Our target was a non-heme iron oxygenase ferredoxin subunit from Pseudomonadota, with this sequence: MADWVDLIAKSDLEPEDVTPVEHGGRRLAVYDAPDGVYVTLATCTHGGADLTDGYFDGHLIECPLHQGCFDIRDGKPLGAPVTRPLKTFEARVVDGRVQVRL

Our starting binder was a nanobody of 114 residues: QVQLVESGGGLVQAEGSLRLSCLVSGDNRDSGSQGWYRQAPGKQREFVARIGSNGGIRYADSVRGRFTISKDNSKKTLYLQMGSLQPEDTAVYYCRLVTWGLYWGQGTQVTVSS

Here is the predicted structure of the unmutated complex.
């Protein structure tokens, strides 16, 4: 079981949007969603685009390259062209800091 | 290396206007989210406005309809047009760039007198 990793202050997130965060050579997408914070890999499983350049609304992230959509809560692909799930990580906010299990 | 320099702050009467500028220099790119934050004395820094990397614009509720964010890529400059200014808008205004790191300007003081 991976240890909790400190990523970024909650107050430094793009409000109601996705924030790019690099940690240990991994590029992560951190989402400020209505019900809490979520974390996924930032790289779309179709074509390798940067999801932090995409459109975020509610729990959906749309890839900027081919408009594939994922649910950020579980990484589920929500239709063509994406078919492979997005890797998600367990995330929490403790003492104003976003933490993740990588 | 990215550098952000704000300008355009100053003293203005209530209901007045100011335009802030943020020059982005160094190894800067058009990618990333660009925005404005502000901090009043004794308060936490708060979000004001941003232009996302996808071009989407968002405003804090307290400034919506009064402030307009824009950018001019040819001049590498982010702008904040502030209208209908109120004393509670008094703060140090900071420019921020988010692109695999957080880059902040040094801030420019805006003071709105009643």
């Amino acid at each position: 079981m991976a240890d909790w990793v400190d990523l970024i202050a909650k107050s430094d997130l793009e409000p109601e949007d996705v924030t790019p965060v690099e940690h240990g050579g991994r590029r992560l997408a951190v989402y400020d969603a209505p019900d809490g914070v979520y974390v996924t890999l930032a790289t779309c499983t179709h074509g390798g685009a940067d999801l932090t350049d995409g459109y975020f609304d509610g729990h959906l992230i749309e890839c900027p390259l081919h408009q594939g959509c994922f649910d950020i809560r579980d990484g589920k692909p929500l239709g063509a062209p994406v078919t492979r799930p997005l890797k998600t990580f367990e995330a929490r906010v403790v003492d104003g800091r976003v933490q993740v299990r990588l | 290396q990215v550098q952000l320099v704000e300008s355009g702050g100053g003293l203005v009467q209530a209901e007045g206007s100011l335009r802030l500028s943020c020059l982005v220099s160094g190894d800067n790119r058009d990618s990333g989210s660009q925005g404005w934050y502000r901090q009043a004395p004794g308060k936490q820094r708060e979000f004001v406005a941003r232009i996302g990397s996808n071009g989407g614009i968002r405003y804090a509720d307290s400034v919506r309809g009064r402030f307009t964010i824009s950018k001019d890529n040819s001049k590498k400059t982010l702008y904040l047009q502030m209208g209908s200014l109120q004393p509670e808008d008094t703060a140090v205004y900071y420019c921020r760039l988010v692109t695999w790191g957080l880059y902040w300007g040094q801030g420019t003081q805006v003071t709105v007198s009643s």

The site on the target was rich in acids, with Asp12, Glu14, Glu16 and Asp17 in one stretch and Asp50 and Asp53 in another. Among them lay less polar residues, including Ile8, Pro15, Pro20, Tyr55, Pro64 and Leu65. I'll number each chain sequentially, without an antibody scheme.

Every structure and outcome I describe was predicted by a model, and none was verified by measurement. Each design was made from the best one so far, which I'll call the parent sequence.

## Design 1: R50D

On a first pass, R50D seemed to hurt predicted binding badly. Arg50, in CDR2, had packed against the target's Glu14 and Asp17 and formed salt bridges with both. With aspartate there, the model could not place the binder reliably. Presumably the mutation exchanged attraction to those acids for repulsion.

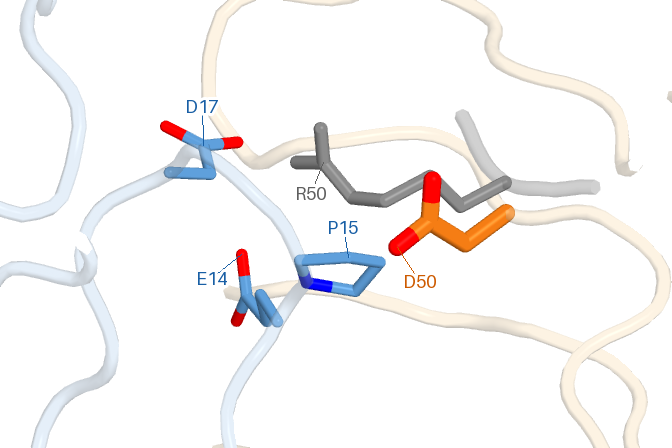
R50D is shown by target Glu14, Pro15 and Asp17, with the old side chain gray, the new one orange and target residues blue. The close-ups each come from a single predicted structure, whose polar contacts are dashed; the description keeps to bonds found in a majority of the models.

## Design 2: R50I+L102I

After R50I+L102I, the binder showed a large loss in computed affinity. No dependable binding mode emerged. Isoleucine could not replace Arg50's salt bridges, so losing the positive charge may have been enough, although the CDR3 residue Leu102, which had rested against target Asp12, changed too.

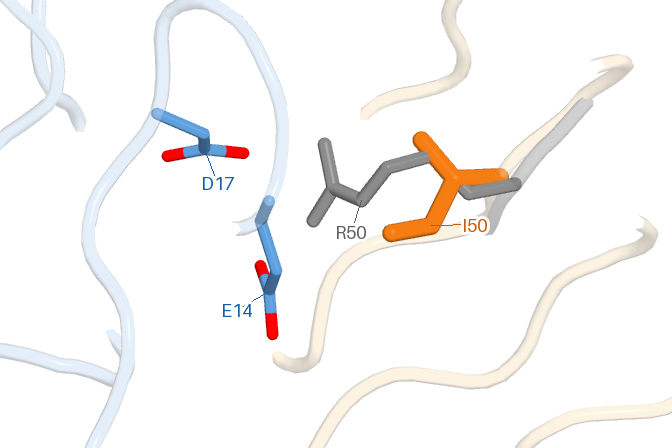
R50I is shown with target Glu14 and Asp17.

## Design 3: S53R+N54Y

S53R+N54Y was predicted to bind far more loosely than the parent sequence. In CDR2, Ser53 had hydrogen-bonded to target Asp53 and the Thr52 backbone, and Asn54 to the target's Gly54 backbone. Two larger side chains may have crowded this loop, but the placement was too uncertain to tell.

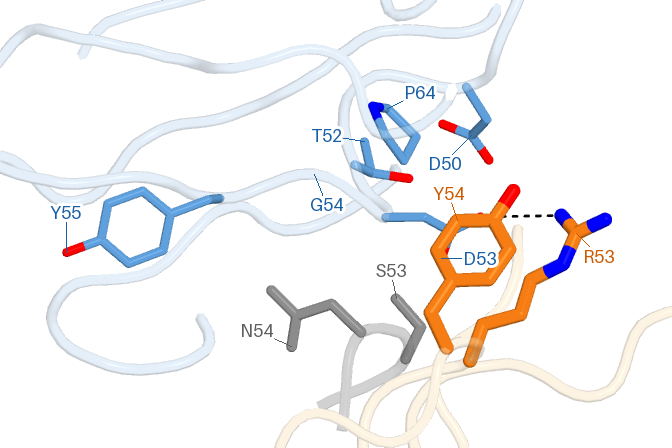
S53R+N54Y appears beside target Thr52, Asp53 and Gly54.

## Design 4: V98Y

Checked in silico, V98Y looked like a major downgrade. Val98, in CDR3, had sat against target Pro20, and the tyrosine variant found no convincing fit. The ring was plausibly too large for that space.

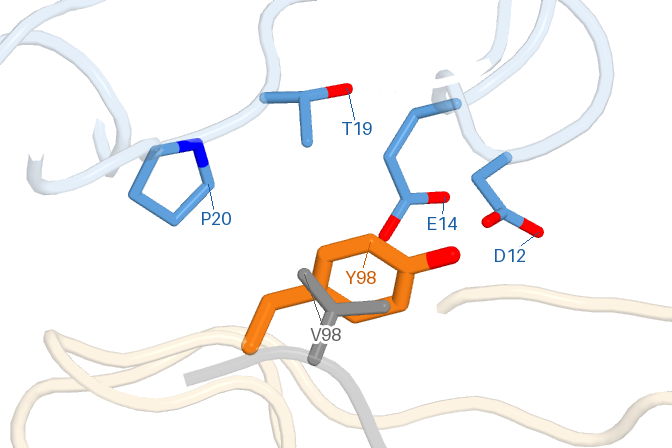
V98Y appears beside target Glu14, Thr19 and Pro20.

## Design 5: V98W+W100D

With V98W+W100D, binding was expected to decrease. The binder's Trp100 had covered the target's Pro20, Val21, Glu22, Arg27 and Ala42, a surface that a small aspartate could hardly span. Either that loss or the bulk at position 98 could have been responsible, and the model gave no trustworthy complex to inspect.

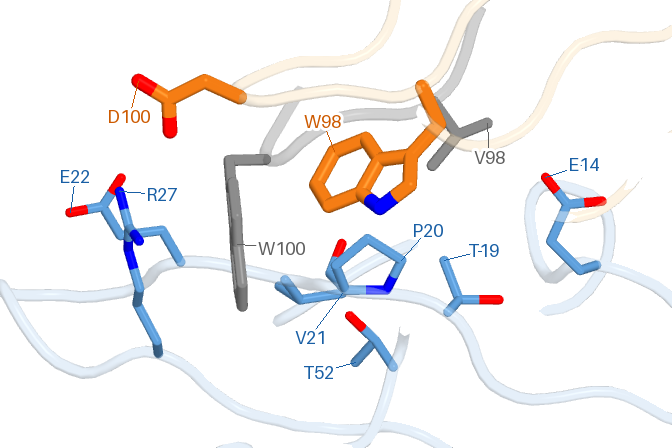
V98W+W100D is laid onto the earlier design's pose, near target Pro20, Val21, Glu22 and Arg27.

## Design 6: V98T

V98T seemed to help predicted binding. Threonine is about the size of valine but carries a hydroxyl. It kept the contact with target Pro20 and added packing and a hydrogen bond to Glu14, which apparently outweighed the loss of binder Arg58's bond to the target's Glu16 backbone. This became the parent sequence.

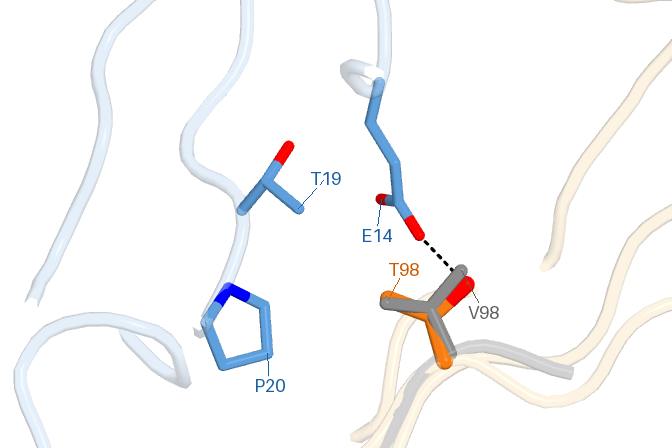
V98T is drawn with target Glu14, Thr19 and Pro20.

## Design 7: S53G+T98S

After S53G+T98S, modelled affinity fell far below that of the parent sequence. Glycine gave up the hydrogen bond to target Asp53, while Ser98 only grazed the target's Glu14, Thr19 and Pro20. The binder's Trp100 also lost contact with target Glu22. Threonine's methyl group may have helped position its hydroxyl, but the two mutations were not tested separately.

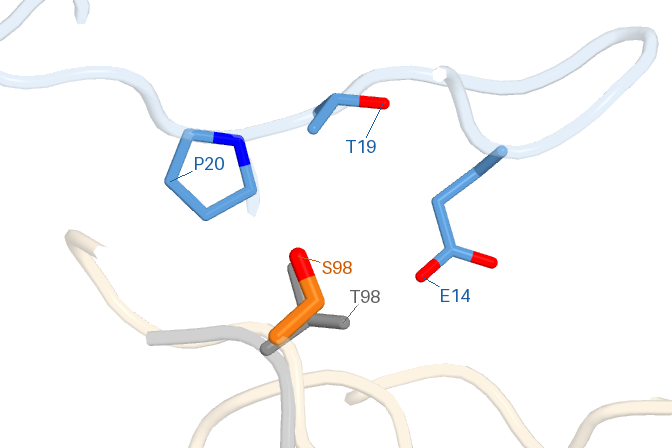
T98S is shown among target Glu14, Thr19 and Pro20.

## Design 8: G52K+N54Y

G52K+N54Y was predicted to bind more tightly. Gly52 had made no lasting contact, whereas lysine reached target Asp17 for a salt bridge and hydrogen-bonded to the Thr52 backbone. Tyr54 traded asparagine's hydrogen bond for packing against target Asp53 and Gly54.

Elsewhere, binder Arg58 swapped its salt bridge with target Glu16 for a backbone bond, and Thr98 stopped packing against target Glu14. An extra positive charge probably suited this acidic surface, though the gain belonged to the pair. Both mutations were carried forward.

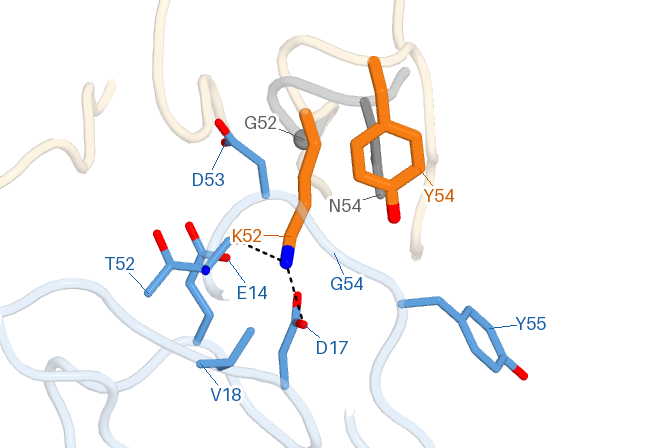
G52K+N54Y is drawn with target Asp17, Thr52, Asp53 and Gly54.

## Design 9: R58G+T98Y

In the model, R58G+T98Y looked like a severe downgrade. Glycine removed Arg58's hydrogen bonds to the backbone of target Pro15 and Glu16. Tyr98 still met target Pro20 but no longer bonded to Glu14.

The whole binder shifted, breaking the links from its Ser33 to target Glu14 and from its Arg50 to target Asp17, and bringing framework Glu46 near the like charge of target Asp12. The disruption thus reached well beyond the mutated positions.

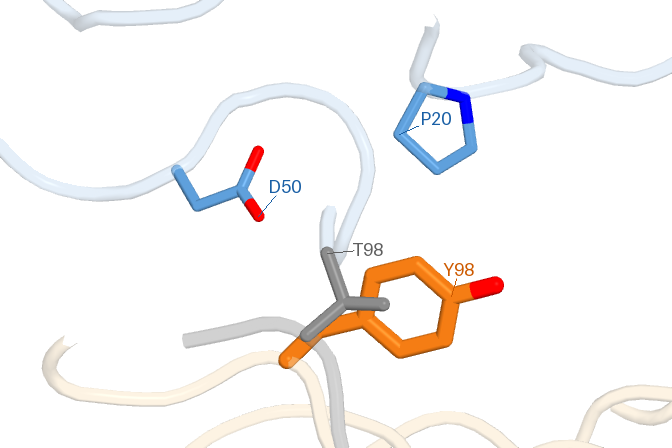
T98Y is shown near target Pro20 and Asp50, with the old binder laid onto the new pose.

## Design 10: S33L+T98I

With S33L+T98I, binding was expected to drop sharply. Ser33, in CDR1, and Thr98 had both offered hydroxyls to target Glu14. Their hydrocarbon replacements could not, and the model settled on no clear arrangement. A likely cost was leaving that carboxylate short of polar partners.

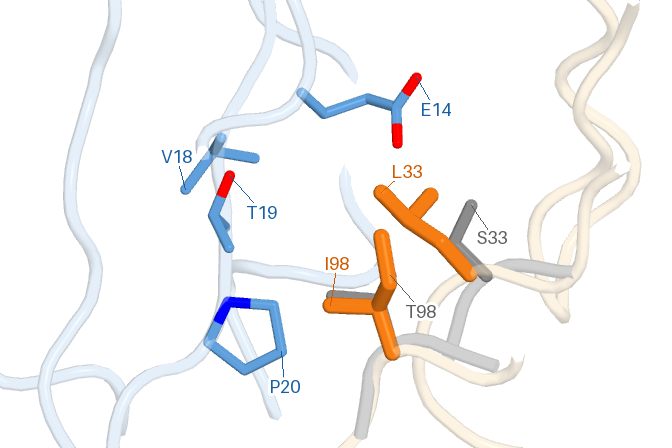
S33L+T98I appears with target Glu14, Val18, Thr19 and Pro20.

## Design 11: S53N+R96Y

S53N+R96Y seemed to hurt computed binding greatly. Arg96, in CDR3, had hydrogen-bonded to the target's Asp12 backbone, while tyrosine bonded to and packed against Glu14 instead. Asn53 held target Asp53 through its own backbone, and binder Tyr54 gained contact with target Pro64. These contacts did not explain so large a fall, though removing a positive charge among acids may have contributed.

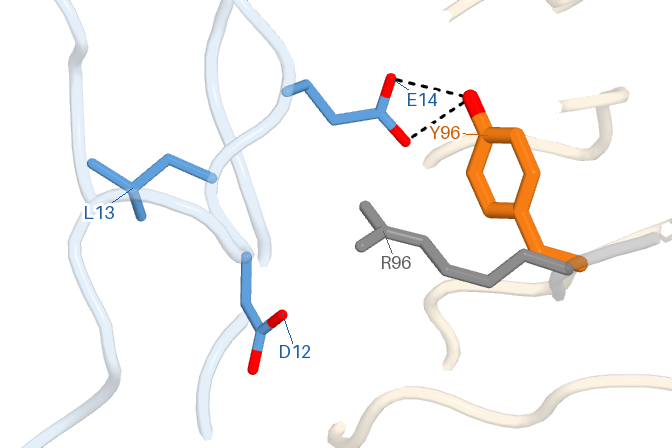
R96Y appears with target Asp12, Leu13 and Glu14.

## Design 12: G56I

After G56I, the binder showed a gain in predicted affinity. This CDR2 glycine had lacked any consistent partner, and isoleucine supplied a nonpolar surface against target Gly54 and Tyr55.

Although binder Tyr54 left target Gly54, binder Lys52 bonded to that residue's backbone. Arg50 gained packing against target Asp17, and framework Tyr37 bonded to target Glu14. The benefit may therefore have combined direct packing with better overall seating. G56I joined the parent sequence.

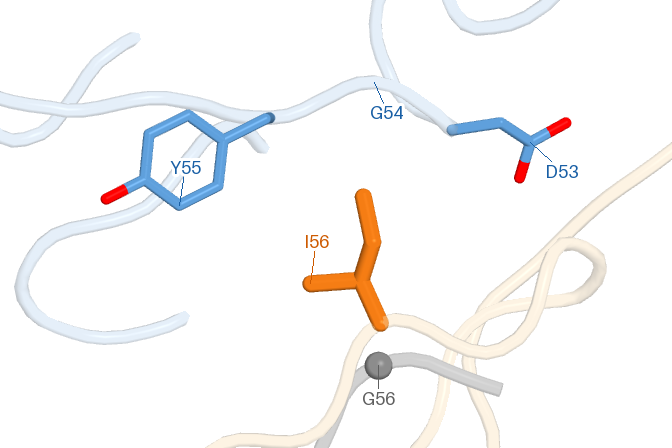
G56I is shown beside target Asp53, Gly54 and Tyr55.

## Design 13: S31I+G32S

S31I+G32S was predicted to bind more loosely. In CDR1, position 31 only brushed target Asp53, both before and after. Gly32 had used its backbone to bond to that aspartate, whereas serine met target Pro20 and bonded to the Thr52 backbone. Meanwhile, binder Tyr37 lost target Glu14 and Ile56 lost target Gly54, which perhaps outweighed the local gains.

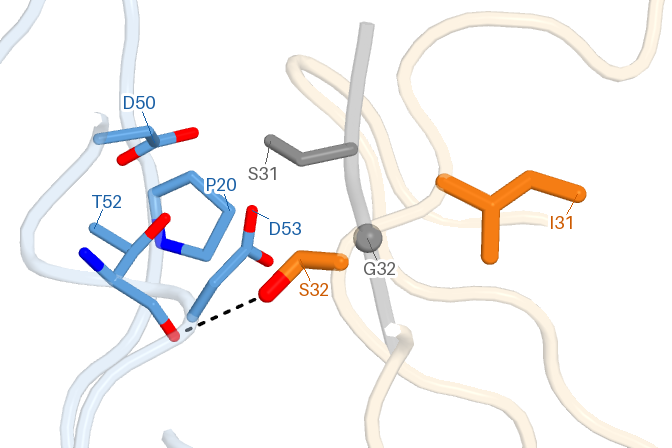
S31I+G32S is drawn with target Pro20, Thr52 and Asp53.

## Design 14: G32H

Checked computationally, G32H looked like a large step down. In place of glycine's backbone bond, histidine packed against target Pro20 and Thr52 and hydrogen-bonded to Thr52 and Asp53. Yet the same Tyr37 and Ile56 contacts disappeared from the binder. Accommodating the ring may have strained the fit, although the contacts alone did not account for the size of the loss.

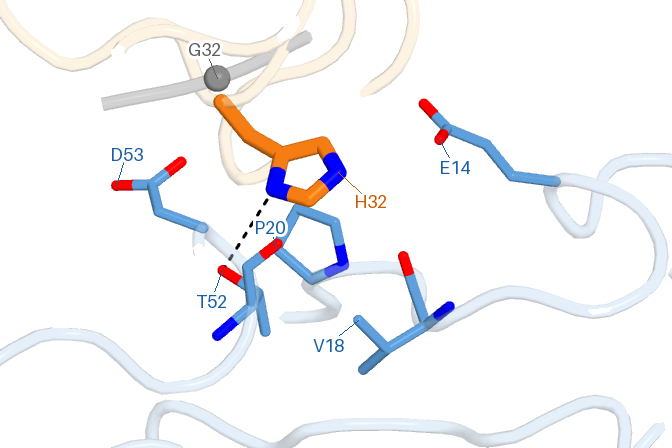
G32H is shown among target Pro20, Thr52 and Asp53.

## Design 15: I56L+T98D

With I56L+T98D, binding was expected to stay roughly level. Leu56 kept contact with target Tyr55 but not Gly54. Asp98 stayed against target Pro20 while putting a negative charge beside Glu14, and that glutamate lost its links to binder Tyr37 and Arg96. Why these changes cost so little was unclear from the contacts. The parent sequence was retained.

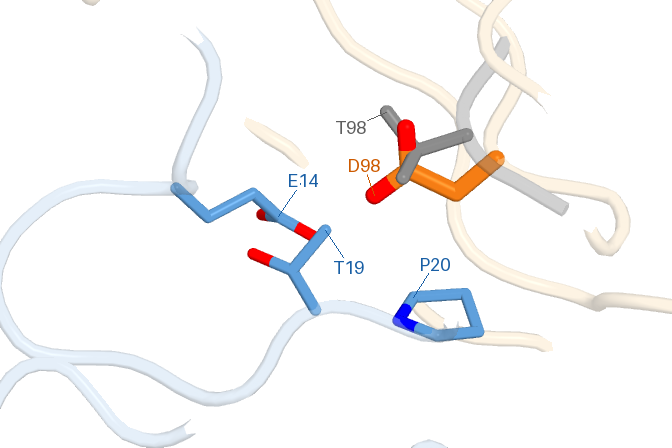
T98D appears beside target Glu14, Thr19 and Pro20.

## Design 16: G32L+S33E

G32L+S33E seemed to weaken modelled binding severely. Leu32 lost glycine's bond to target Asp53 and found no stable replacement. Glu33 put a like charge next to target Glu14, where serine had made a hydrogen bond. Repulsion was a plausible cause, but so was the added bulk at position 32.

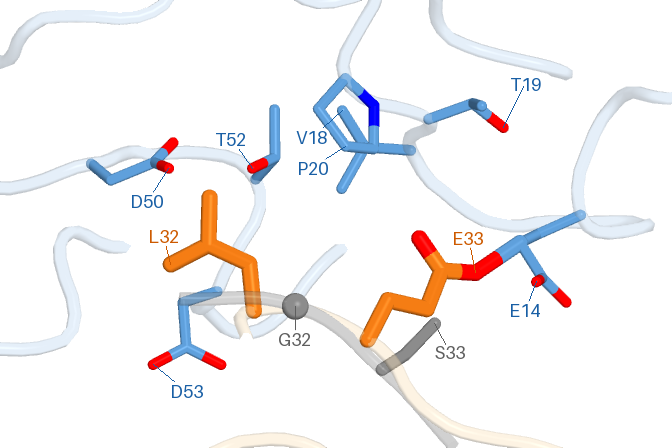
G32L+S33E is drawn with target Glu14, Pro20 and Asp53.

## Design 17: S53R+L102F

After S53R+L102F, computed affinity rose above that of the parent sequence. Phe102 kept leucine's contact with target Asp12, and its larger ring also reached the hydrophobic Ile8. Arg53 lay against target Asp53, replacing serine's hydrogen bond with packing. Either mutation might have supplied the gain, and both were kept.

Recall that Arg53 and Tyr54 together had fared very poorly in the third design. Their effect apparently depended on the surrounding sequence.

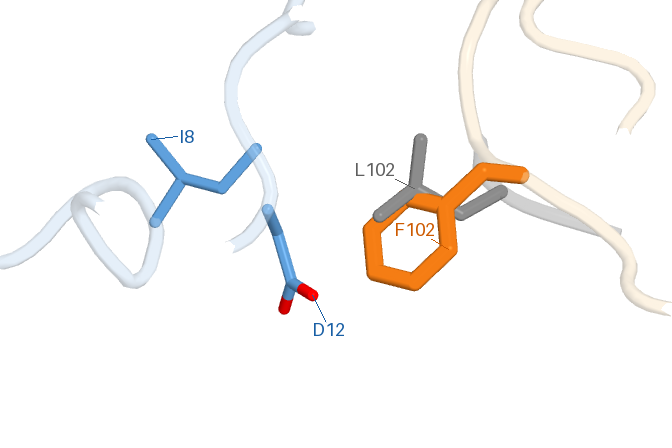
L102F is shown with target Ile8 and Asp12.

## Design 18: G32T+R58H

G32T+R58H was predicted to be about on par with the parent sequence. Gly32 had scarcely reached target Asp53, whereas threonine bonded to it and to the Thr52 backbone, and packed against Pro20. Binder Arg53 also gained a salt bridge to that aspartate.

However, His58 gave up arginine's bonds to the backbone of target Glu16 and Phe56 and merely skimmed Asp17. Gains and losses may have cancelled, and neither mutation was carried forward.

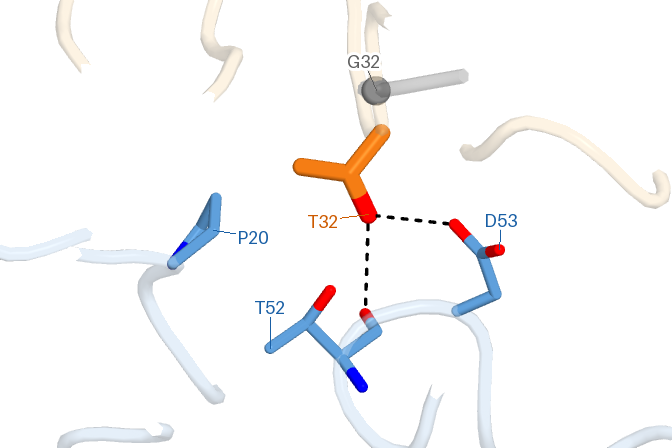
G32T appears beside target Pro20, Thr52 and Asp53.

## What this target wanted

The best design overall was the seventeenth, G52K+S53R+N54Y+G56I+V98T+L102F relative to the start. It had a confidently modelled interface and was predicted to bind far better than the starting nanobody.

Its sequence was: QVQLVESGGGLVQAEGSLRLSCLVSGDNRDSGSQGWYRQAPGKQREFVARIKRYGIIRYADSVRGRFTISKDNSKKTLYLQMGSLQPEDTAVYYCRLTTWGFYWGQGTQVTVSS

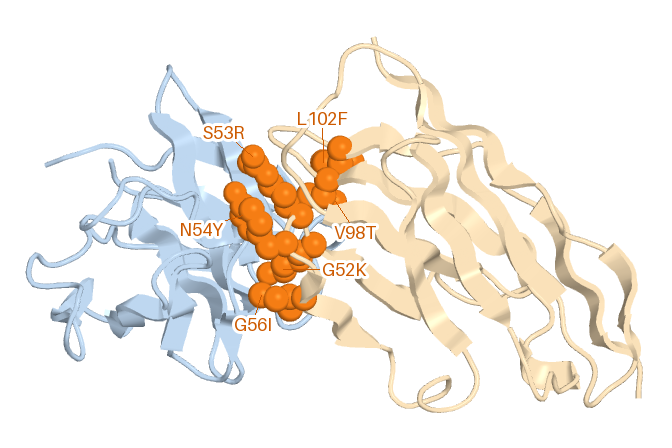
The whole final complex is shown with the target pale blue, the binder pale orange and the side chains that differ from the start as orange spheres.

The predictions favored positive charges and hydrogen-bond donors around the target's Glu14 and Asp17. On the binder, Arg50, Lys52 and Arg96 supplied the salt bridges, Ser33, Tyr37 and Thr98 supplied hydroxyls, and Arg58 held the nearby target backbone.

Around that polar center, they favored nonpolar and aromatic side chains: binder Phe47 on target Pro15, Trp100 across the target's Pro20 patch, Tyr54 on target Pro64 and Leu65, Ile56 on target Tyr55, and Phe102 on target Ile8. Of the retained mutations, only V98T and G56I were tested alone.

They disfavored replacing binder Arg50 or putting an aromatic ring at position 98. Designs that gave up Ser33, Arg96 or Trp100 also fell back, though always alongside a second mutation. At position 32, glycine was the safest choice and bulky residues fared worst, while threonine was tolerated in one pairing. The most promising additions filled unused space or offered a polar partner while preserving the network around the target's Glu14.